A nanobody against a Micromonosporaceae thioredoxin

The target, a thiol-disulfide isomerase/thioredoxin or one domain of it: MADSVVGEGLDRALLERLGVEPGRVTLLQFSTAFCAPCRAVRRISAEVAALLPEVRHVEVDAESHLDEVRALEIGRTPTLLILDAGGRVTRRATGVPTKPQLIAALAGLLAA

The starting nanobody: EVQLVESGGGLVQAGGSLRLSCVASGITLSNGLTAWYRQPPGNERDWVATIVGGETFYADSVKGRFTVSRDNAKNTLYLQMNSLEPEDTATYYCWDLEDKIWGQGTLVTVSS

Here is the predicted structure of the unmutated complex.
Amino acid sequence: MADSVVGEGLDRALLERLGVEPGRVTLLQFSTAFCAPCRAVRRISAEVAALLPEVRHVEVDAESHLDEVRALEIGRTPTLLILDAGGRVTRRATGVPTKPQLIAALAGLLAA
Amino acid sequence: EVQLVESGGGLVQAGGSLRLSCVASGITLSNGLTAWYRQPPGNERDWVATIVGGETFYADSVKGRFTVSRDNAKNTLYLQMNSLEPEDTATYYCWDLEDKIWGQGTLVTVSS
Repeated sequence: MADSVVGEGLDRALLERLGVEPGRVTLLQFSTAFCAPCRAVRRISAEVAALLPEVRHVEVDAESHLDEVRALEIGRTPTLLILDAGGRVTRRATGVPTKPQLIAALAGLLAA
Repeated sequence: EVQLVESGGGLVQAGGSLRLSCVASGITLSNGLTAWYRQPPGNERDWVATIVGGETFYADSVKGRFTVSRDNAKNTLYLQMNSLEPEDTATYYCWDLEDKIWGQGTLVTVSS
């Protein structure tokens, strides 16, 4: 795949436009207005980030970032991407994960 | 010298219980993330349980049967394993996020 190199290393400029900082694992959430499941993802992601200083939650309004949405192939909201410290997408989830599912996904990433 | 040393493994019949210990030396187990993983024979290492910031998290396969805890006075992480099943047979490893180190493991064998 393709996870081709494109999927592997996101453009630095794109990451900056989304507010993603290098050096930390990021829970990158794409949302729209009036989205009840997006509120659930926001709450769960914020709780996880509060527990883990190495993890940051960044929420992006998809309608204000259409170029980035297209580049990342975001087809629906909520979508949550888990980025490693280098900005590489390691996991992609649509819908509402549970807190244990997020911790499980992050445990593997943080232990690498 | 910094190390994590697991102990408490052994042979136990299905339905039995074991308590594993992980003693840290050269570092202090922090309020950060510390975790148990296991590697079943011939398989990859799987996440089992995490304790971080006073909260505990468990893989679905062990939920309700295993309890992770930490004793600050003894600088020791514990895993209480109840209602053991043959599928729990594995080498169990302790892991600490801050220093990114693994213990050497302790073998648990559950016989039917």

Both chains are numbered sequentially, without antibody numbering. The site joins two largely nonpolar stretches of the target: a helix end and loop at Ala50 to Glu54, and the final helix and tail at Lys99 to Ala112. The binder's CDR1 and CDR2 meet the first, its framework residues Tyr37, Trp47 and Trp102 meet the second, and CDR2 and CDR3 each bridge the two. All structures and binding effects here are computed, not measured.

1. With methionine in place of the binder's Trp95, predicted affinity falls sharply. The CDR3 tryptophan lies against the target's Leu110 and Ala111, and without it no reliable complex emerges. A thin, flexible chain probably cannot replace the broad ring. The starting sequence remains the working design.

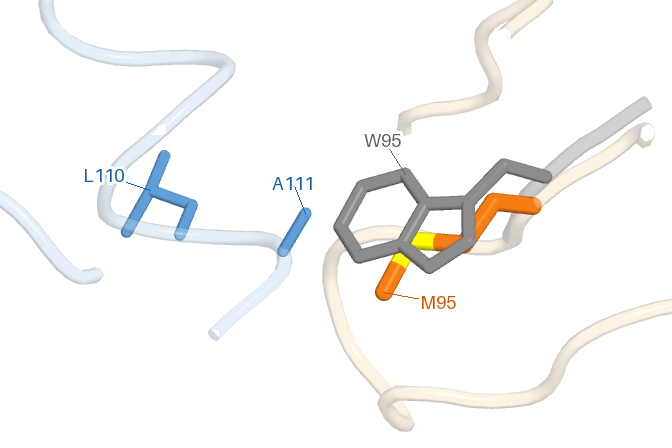
Methionine in place of Trp95 near the target's Leu110 and Ala111, with the old side chain gray, the new one orange and target residues blue. Here and below, any dashes link polar atoms that lie close in one sampled model; only those that persist from model to model count as bonds in the text.

2. Lysine in place of the binder's Gly53, with histidine in place of Asp99, is expected to help. Glycine makes no lasting contact, whereas lysine hydrogen-bonds to the backbone of the target's Ala50 and rests on Leu51. The binder's Phe57 also gains the target's Pro100. Position 99 stays unengaged, so lysine is the likelier cause. Both substitutions enter the working design.

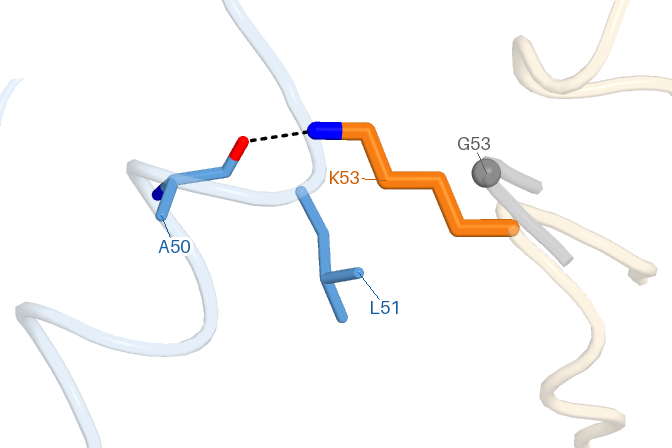
Lysine in place of Gly53, beside the target's Ala50 and Leu51.

3. Isoleucine in place of the binder's Leu33 and leucine in place of Phe57 are expected to hurt badly. The original residues cover the target's Leu52 and its Leu51, Lys99, Pro100 and Ile103, respectively. The variant has no dependable pose, so preserving hydrophobicity is apparently not enough. Neither is kept.

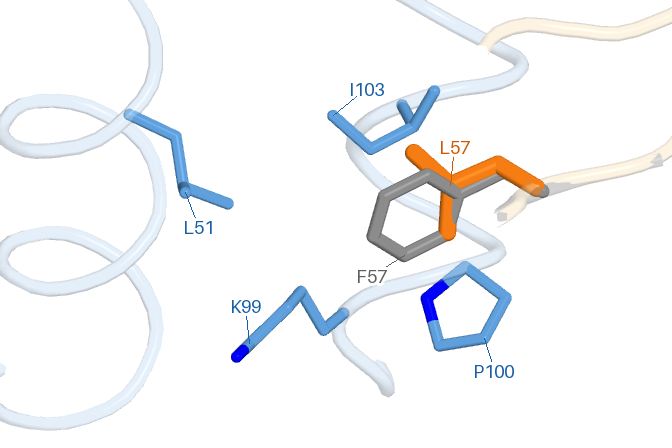
Leucine in place of Phe57, overlaid on the earlier pose by the target's Leu51, Lys99, Pro100 and Ile103.

4. This design puts asparagine in place of the binder's Trp95 and tyrosines in place of Leu97 and Lys100, and predicted affinity falls steeply. In the working design, Trp95 touches the target's Ala111, Leu97 meets Glu54, and Lys100 grazes that same glutamate. No trustworthy arrangement replaces these contacts. Losing the tryptophan may suffice, as in design 1, and all three are dropped.

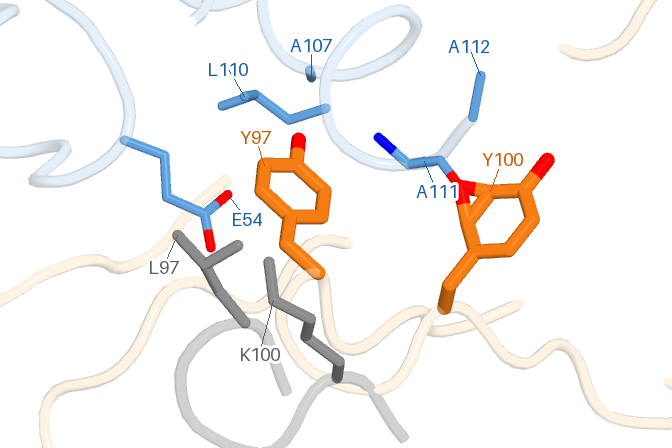
Tyrosines in place of Leu97 and Lys100, near the target's Glu54, Leu110 and Ala112.

5. With tryptophans in place of the binder's Lys53 and Glu55, predicted affinity falls a long way. The pair removes the side chains that bond to the target's Ala50 backbone and form a salt bridge with Lys99. Two bulky rings may also crowd the target's Leu51, though the pose is too uncertain to tell. The working design stands.

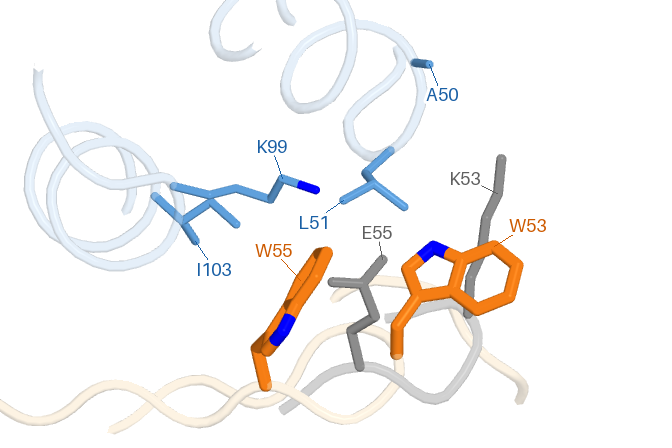
Tryptophans in place of Lys53 and Glu55, by the target's Ala50, Leu51 and Lys99.

6. Isoleucine in place of the binder's Phe57 is expected to hurt greatly. The CDR2 ring spans the target's Leu51, Lys99, Pro100 and Ile103, and this substitution alone leaves no convincing complex. A short, branched side chain probably cannot bridge both stretches of the site. Phenylalanine stays.

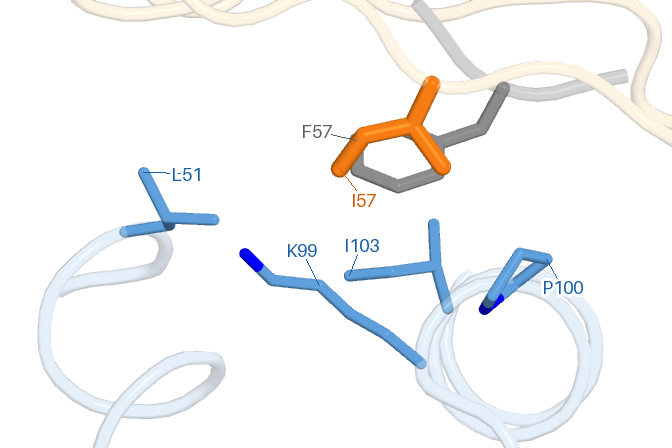
Isoleucine in place of Phe57, among the target's Leu51, Lys99, Pro100 and Ile103.

7. With glutamine in place of the binder's Leu33, predicted affinity rises. Either CDR1 side chain leans on the target's Leu52, so the contacts do not explain the gain. Glutamine joins the working design.

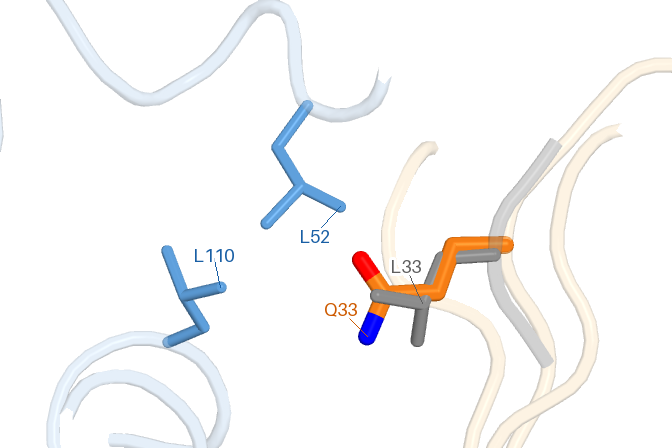
Glutamine in place of Leu33, near the target's Leu52 and Leu110.

8. Methionine in place of the binder's Gln33, glutamate in place of Phe57 and histidine in place of Leu97 are together expected to hurt severely. The old residues touch the target's Leu52, the start of its final helix, and Glu54 and Leu110, respectively. The variant finds no credible pose. A carboxylate could in principle pair with the target's Lys99, but would be a poor cover for Pro100 and Ile103. None is retained.

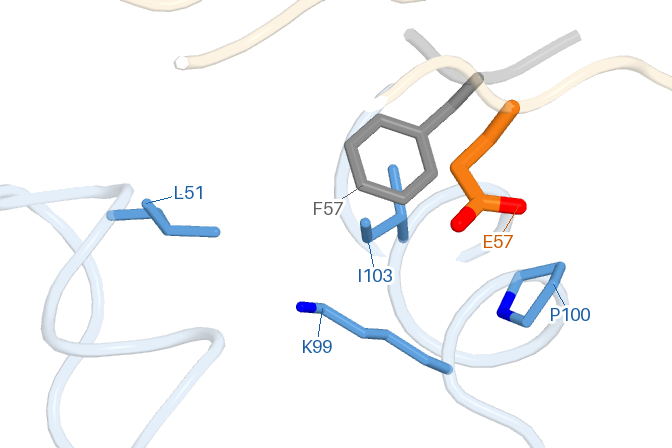
Glutamate in place of Phe57, near the target's Lys99, Pro100 and Ile103.

9. The binder takes tryptophan in place of Gln33, serine in place of Glu98 and arginine in place of Lys100, and predicted affinity rises sharply. Tryptophan keeps the target's Leu52 and adds Ile103, Ala107 and Leu110. Arginine trades lysine's salt bridge with the target's Glu54 for a hydrogen bond to the Ala112 backbone, while position 98 remains unengaged. The binder's Trp95 gains a hydrogen bond to the target's Leu110 backbone. The new ring's wide nonpolar coverage is a plausible cause, though it is not tested alone. This becomes the working design.

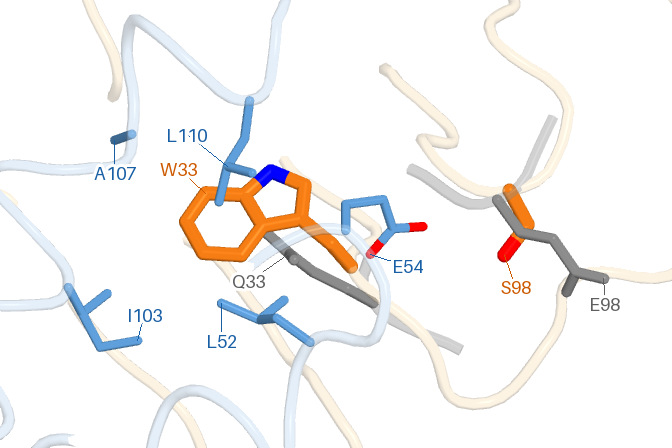
Tryptophan in place of Gln33 and serine in place of Glu98, with the target's Leu52, Glu54, Ile103, Ala107 and Leu110.

10. With leucine in place of the binder's Glu55 and tyrosines in place of Phe57 and Leu97, predicted affinity falls heavily. Positions 55 and 57 both leave the target's Leu51, the salt bridge to Lys99 disappears, and the binder's Trp95 loses its hydrogen bond. The binder's Tyr97 and Arg100 form new bonds to the target's Glu54, and Tyr37 now packs against Ala107, but these apparently do not compensate. The set is discarded.

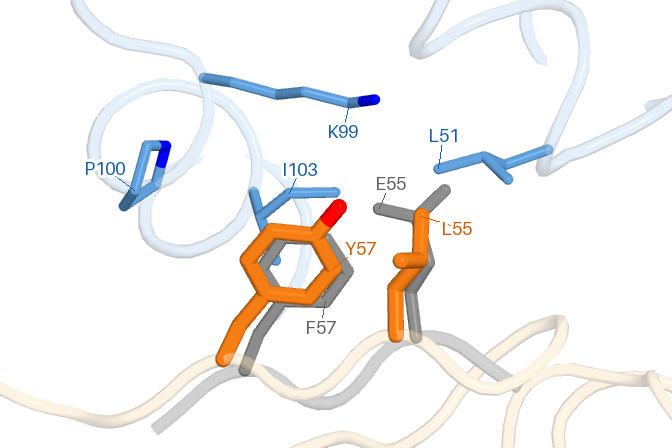
Tyrosine in place of Phe57 and leucine in place of Glu55, by the target's Leu51, Lys99 and Ile103.

11. Glutamine in place of the binder's Lys53, with threonine in place of Glu55, leaves predicted affinity about level. Threonine gives up the target's Leu51 and the salt bridge to Lys99, while glutamine hydrogen-bonds to the backbone of both Ala50 and Leu51. Either the effects offset each other or the exposed salt bridge matters little. The working design is unchanged.

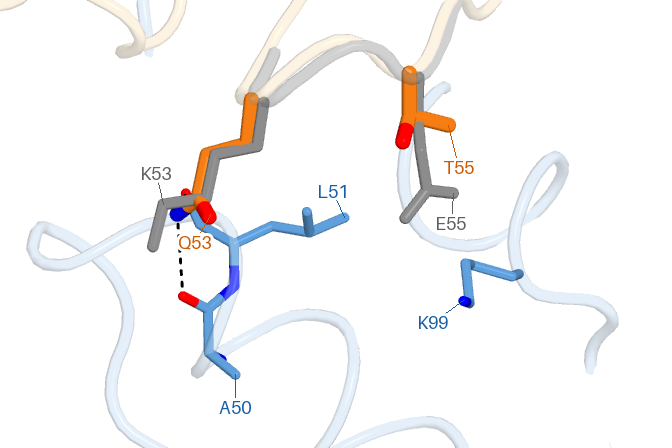
Glutamine in place of Lys53 and threonine in place of Glu55, near the target's Ala50, Leu51 and Lys99.

12. Methionine in place of the binder's Phe57 and proline in place of Leu97 are expected to hurt considerably. The former residues cover the target's Leu51, Lys99 and Ile103, and its Glu54 and Leu110. No secure pose remains. The ring is gone again, and proline may also distort CDR3. Both are set aside.

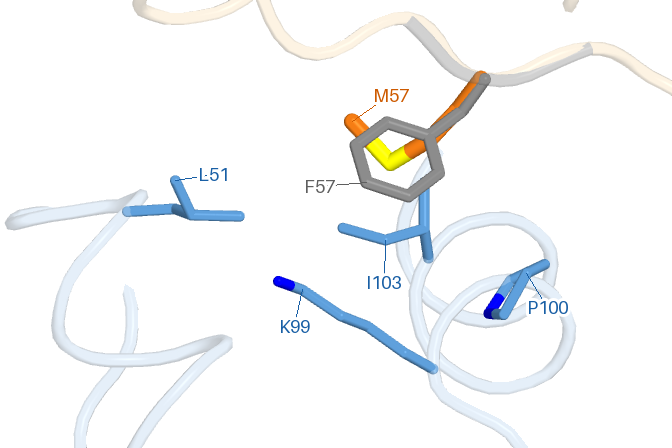
Methionine in place of Phe57, overlaid on the earlier pose by the target's Leu51, Lys99 and Ile103.

13. With leucine in place of the binder's Phe57 and isoleucine in place of Arg100, predicted affinity falls drastically. The complex cannot be placed reliably. Isoleucine cannot reproduce arginine's hydrogen bond to the target's Ala112, but leucine at 57, shared with design 3, is at least as suspect. Neither carries forward.

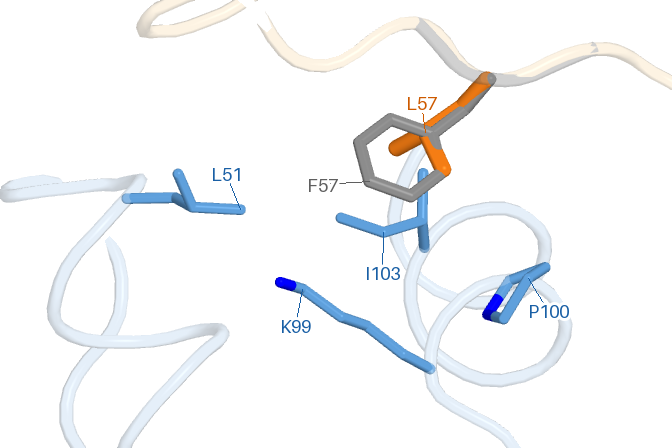
Leucine in place of Phe57, superimposed on the earlier pose near the target's Leu51, Lys99 and Ile103.

14. Serine in place of the binder's Lys53, with valine in place of Phe57, is expected to hurt a great deal. Serine still touches the target's Leu51 but loses the bond to Ala50. Valine leaves the target's Leu51 and Lys99 to sit on Pro100, Ile103 and Ala104. The binder's Trp47, Glu55 and Trp95 each lose a contact, suggesting a shifted fit, despite a new salt bridge from Arg100 to the target's Glu54. The pair is not kept.

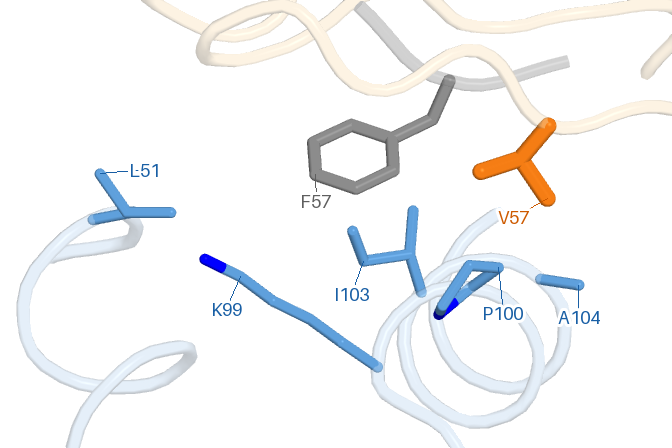
Valine in place of Phe57, with the target's Leu51, Pro100, Ile103 and Ala104.

15. With leucine in place of the binder's Val52 and serine in place of Arg100, predicted affinity falls. Leucine reaches the target's Leu52 as well as Leu51, but the binder's Lys53 loses the target's Ala50, and Glu55 and Phe57 lose Leu51. The longer side chain may push CDR2 away. Serine also forfeits the bond to the target's Ala112, so the cause is uncertain. The working design holds.

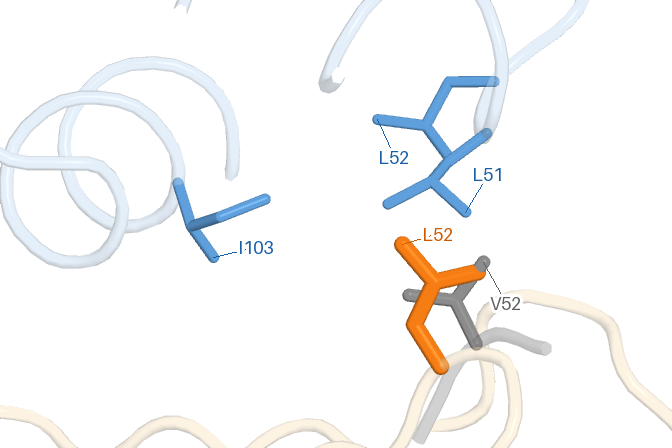
Leucine in place of Val52, near the target's Leu51, Leu52 and Ile103.

16. Tyrosine in place of the binder's Phe57 is expected to make little difference. The ring still joins the target's Leu51 and Ile103, exchanging Lys99 for Pro100. Tyrosine alone is therefore unlikely to explain design 10. Phenylalanine is retained.

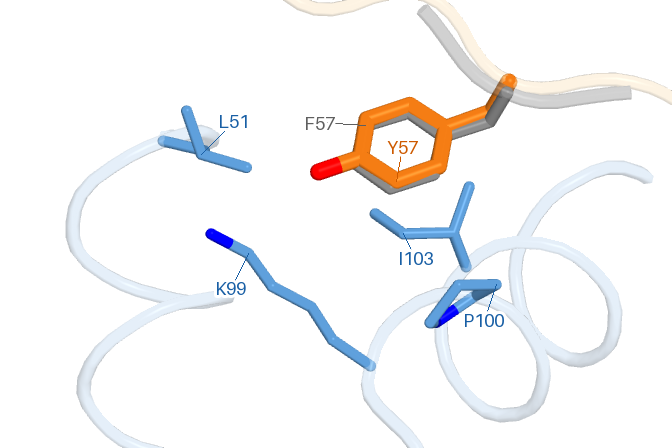
Tyrosine in place of Phe57, among the target's Leu51, Lys99, Pro100 and Ile103.

The best is design 9, which carries Trp33, Lys53, Ser98, His99 and Arg100, and has a confidently modelled interface and far higher predicted affinity than the start: EVQLVESGGGLVQAGGSLRLSCVASGITLSNGWTAWYRQPPGNERDWVATIVKGETFYADSVKGRFTVSRDNAKNTLYLQMNSLEPEDTATYYCWDLSHRIWGQGTLVTVSS

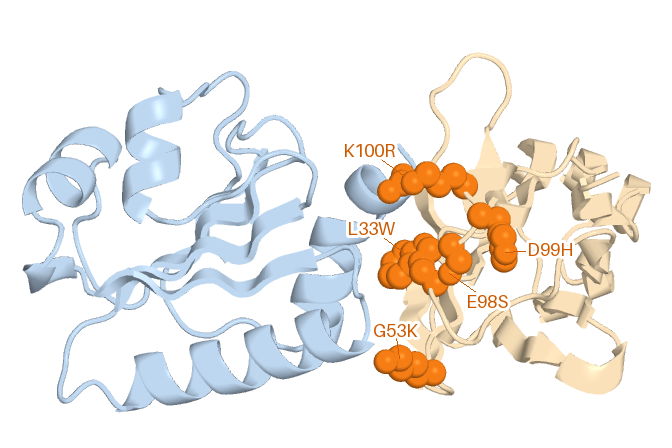
The final complex, with the target pale blue, the binder pale orange and the substituted side chains as orange spheres.

The predictions favor broad aromatic side chains on this target's nonpolar surface. Binder position 57 needs phenylalanine or tyrosine to span the target's Leu51 and Ile103, and Trp95 should stay over Leu110 and Ala111. Tryptophan at binder position 33, tested only alongside other substitutions, links the target's Leu52 to its final helix, which the framework's Tyr37, Trp47 and Trp102 also hold.

At the edges, the predictions favor long polar side chains that reach the target's backbone: lysine or glutamine at binder position 53 for Ala50, and arginine at 100 for Ala112. The binder's Glu55 appears replaceable, at least by threonine alongside Gln53, and keeping Val52 and Leu97 is the cautious choice. The things to avoid are a nonaromatic residue at 57, loss of Trp95, paired tryptophans at 53 and 55, and trading packing on the target's Leu51 for polar bonds to its Glu54.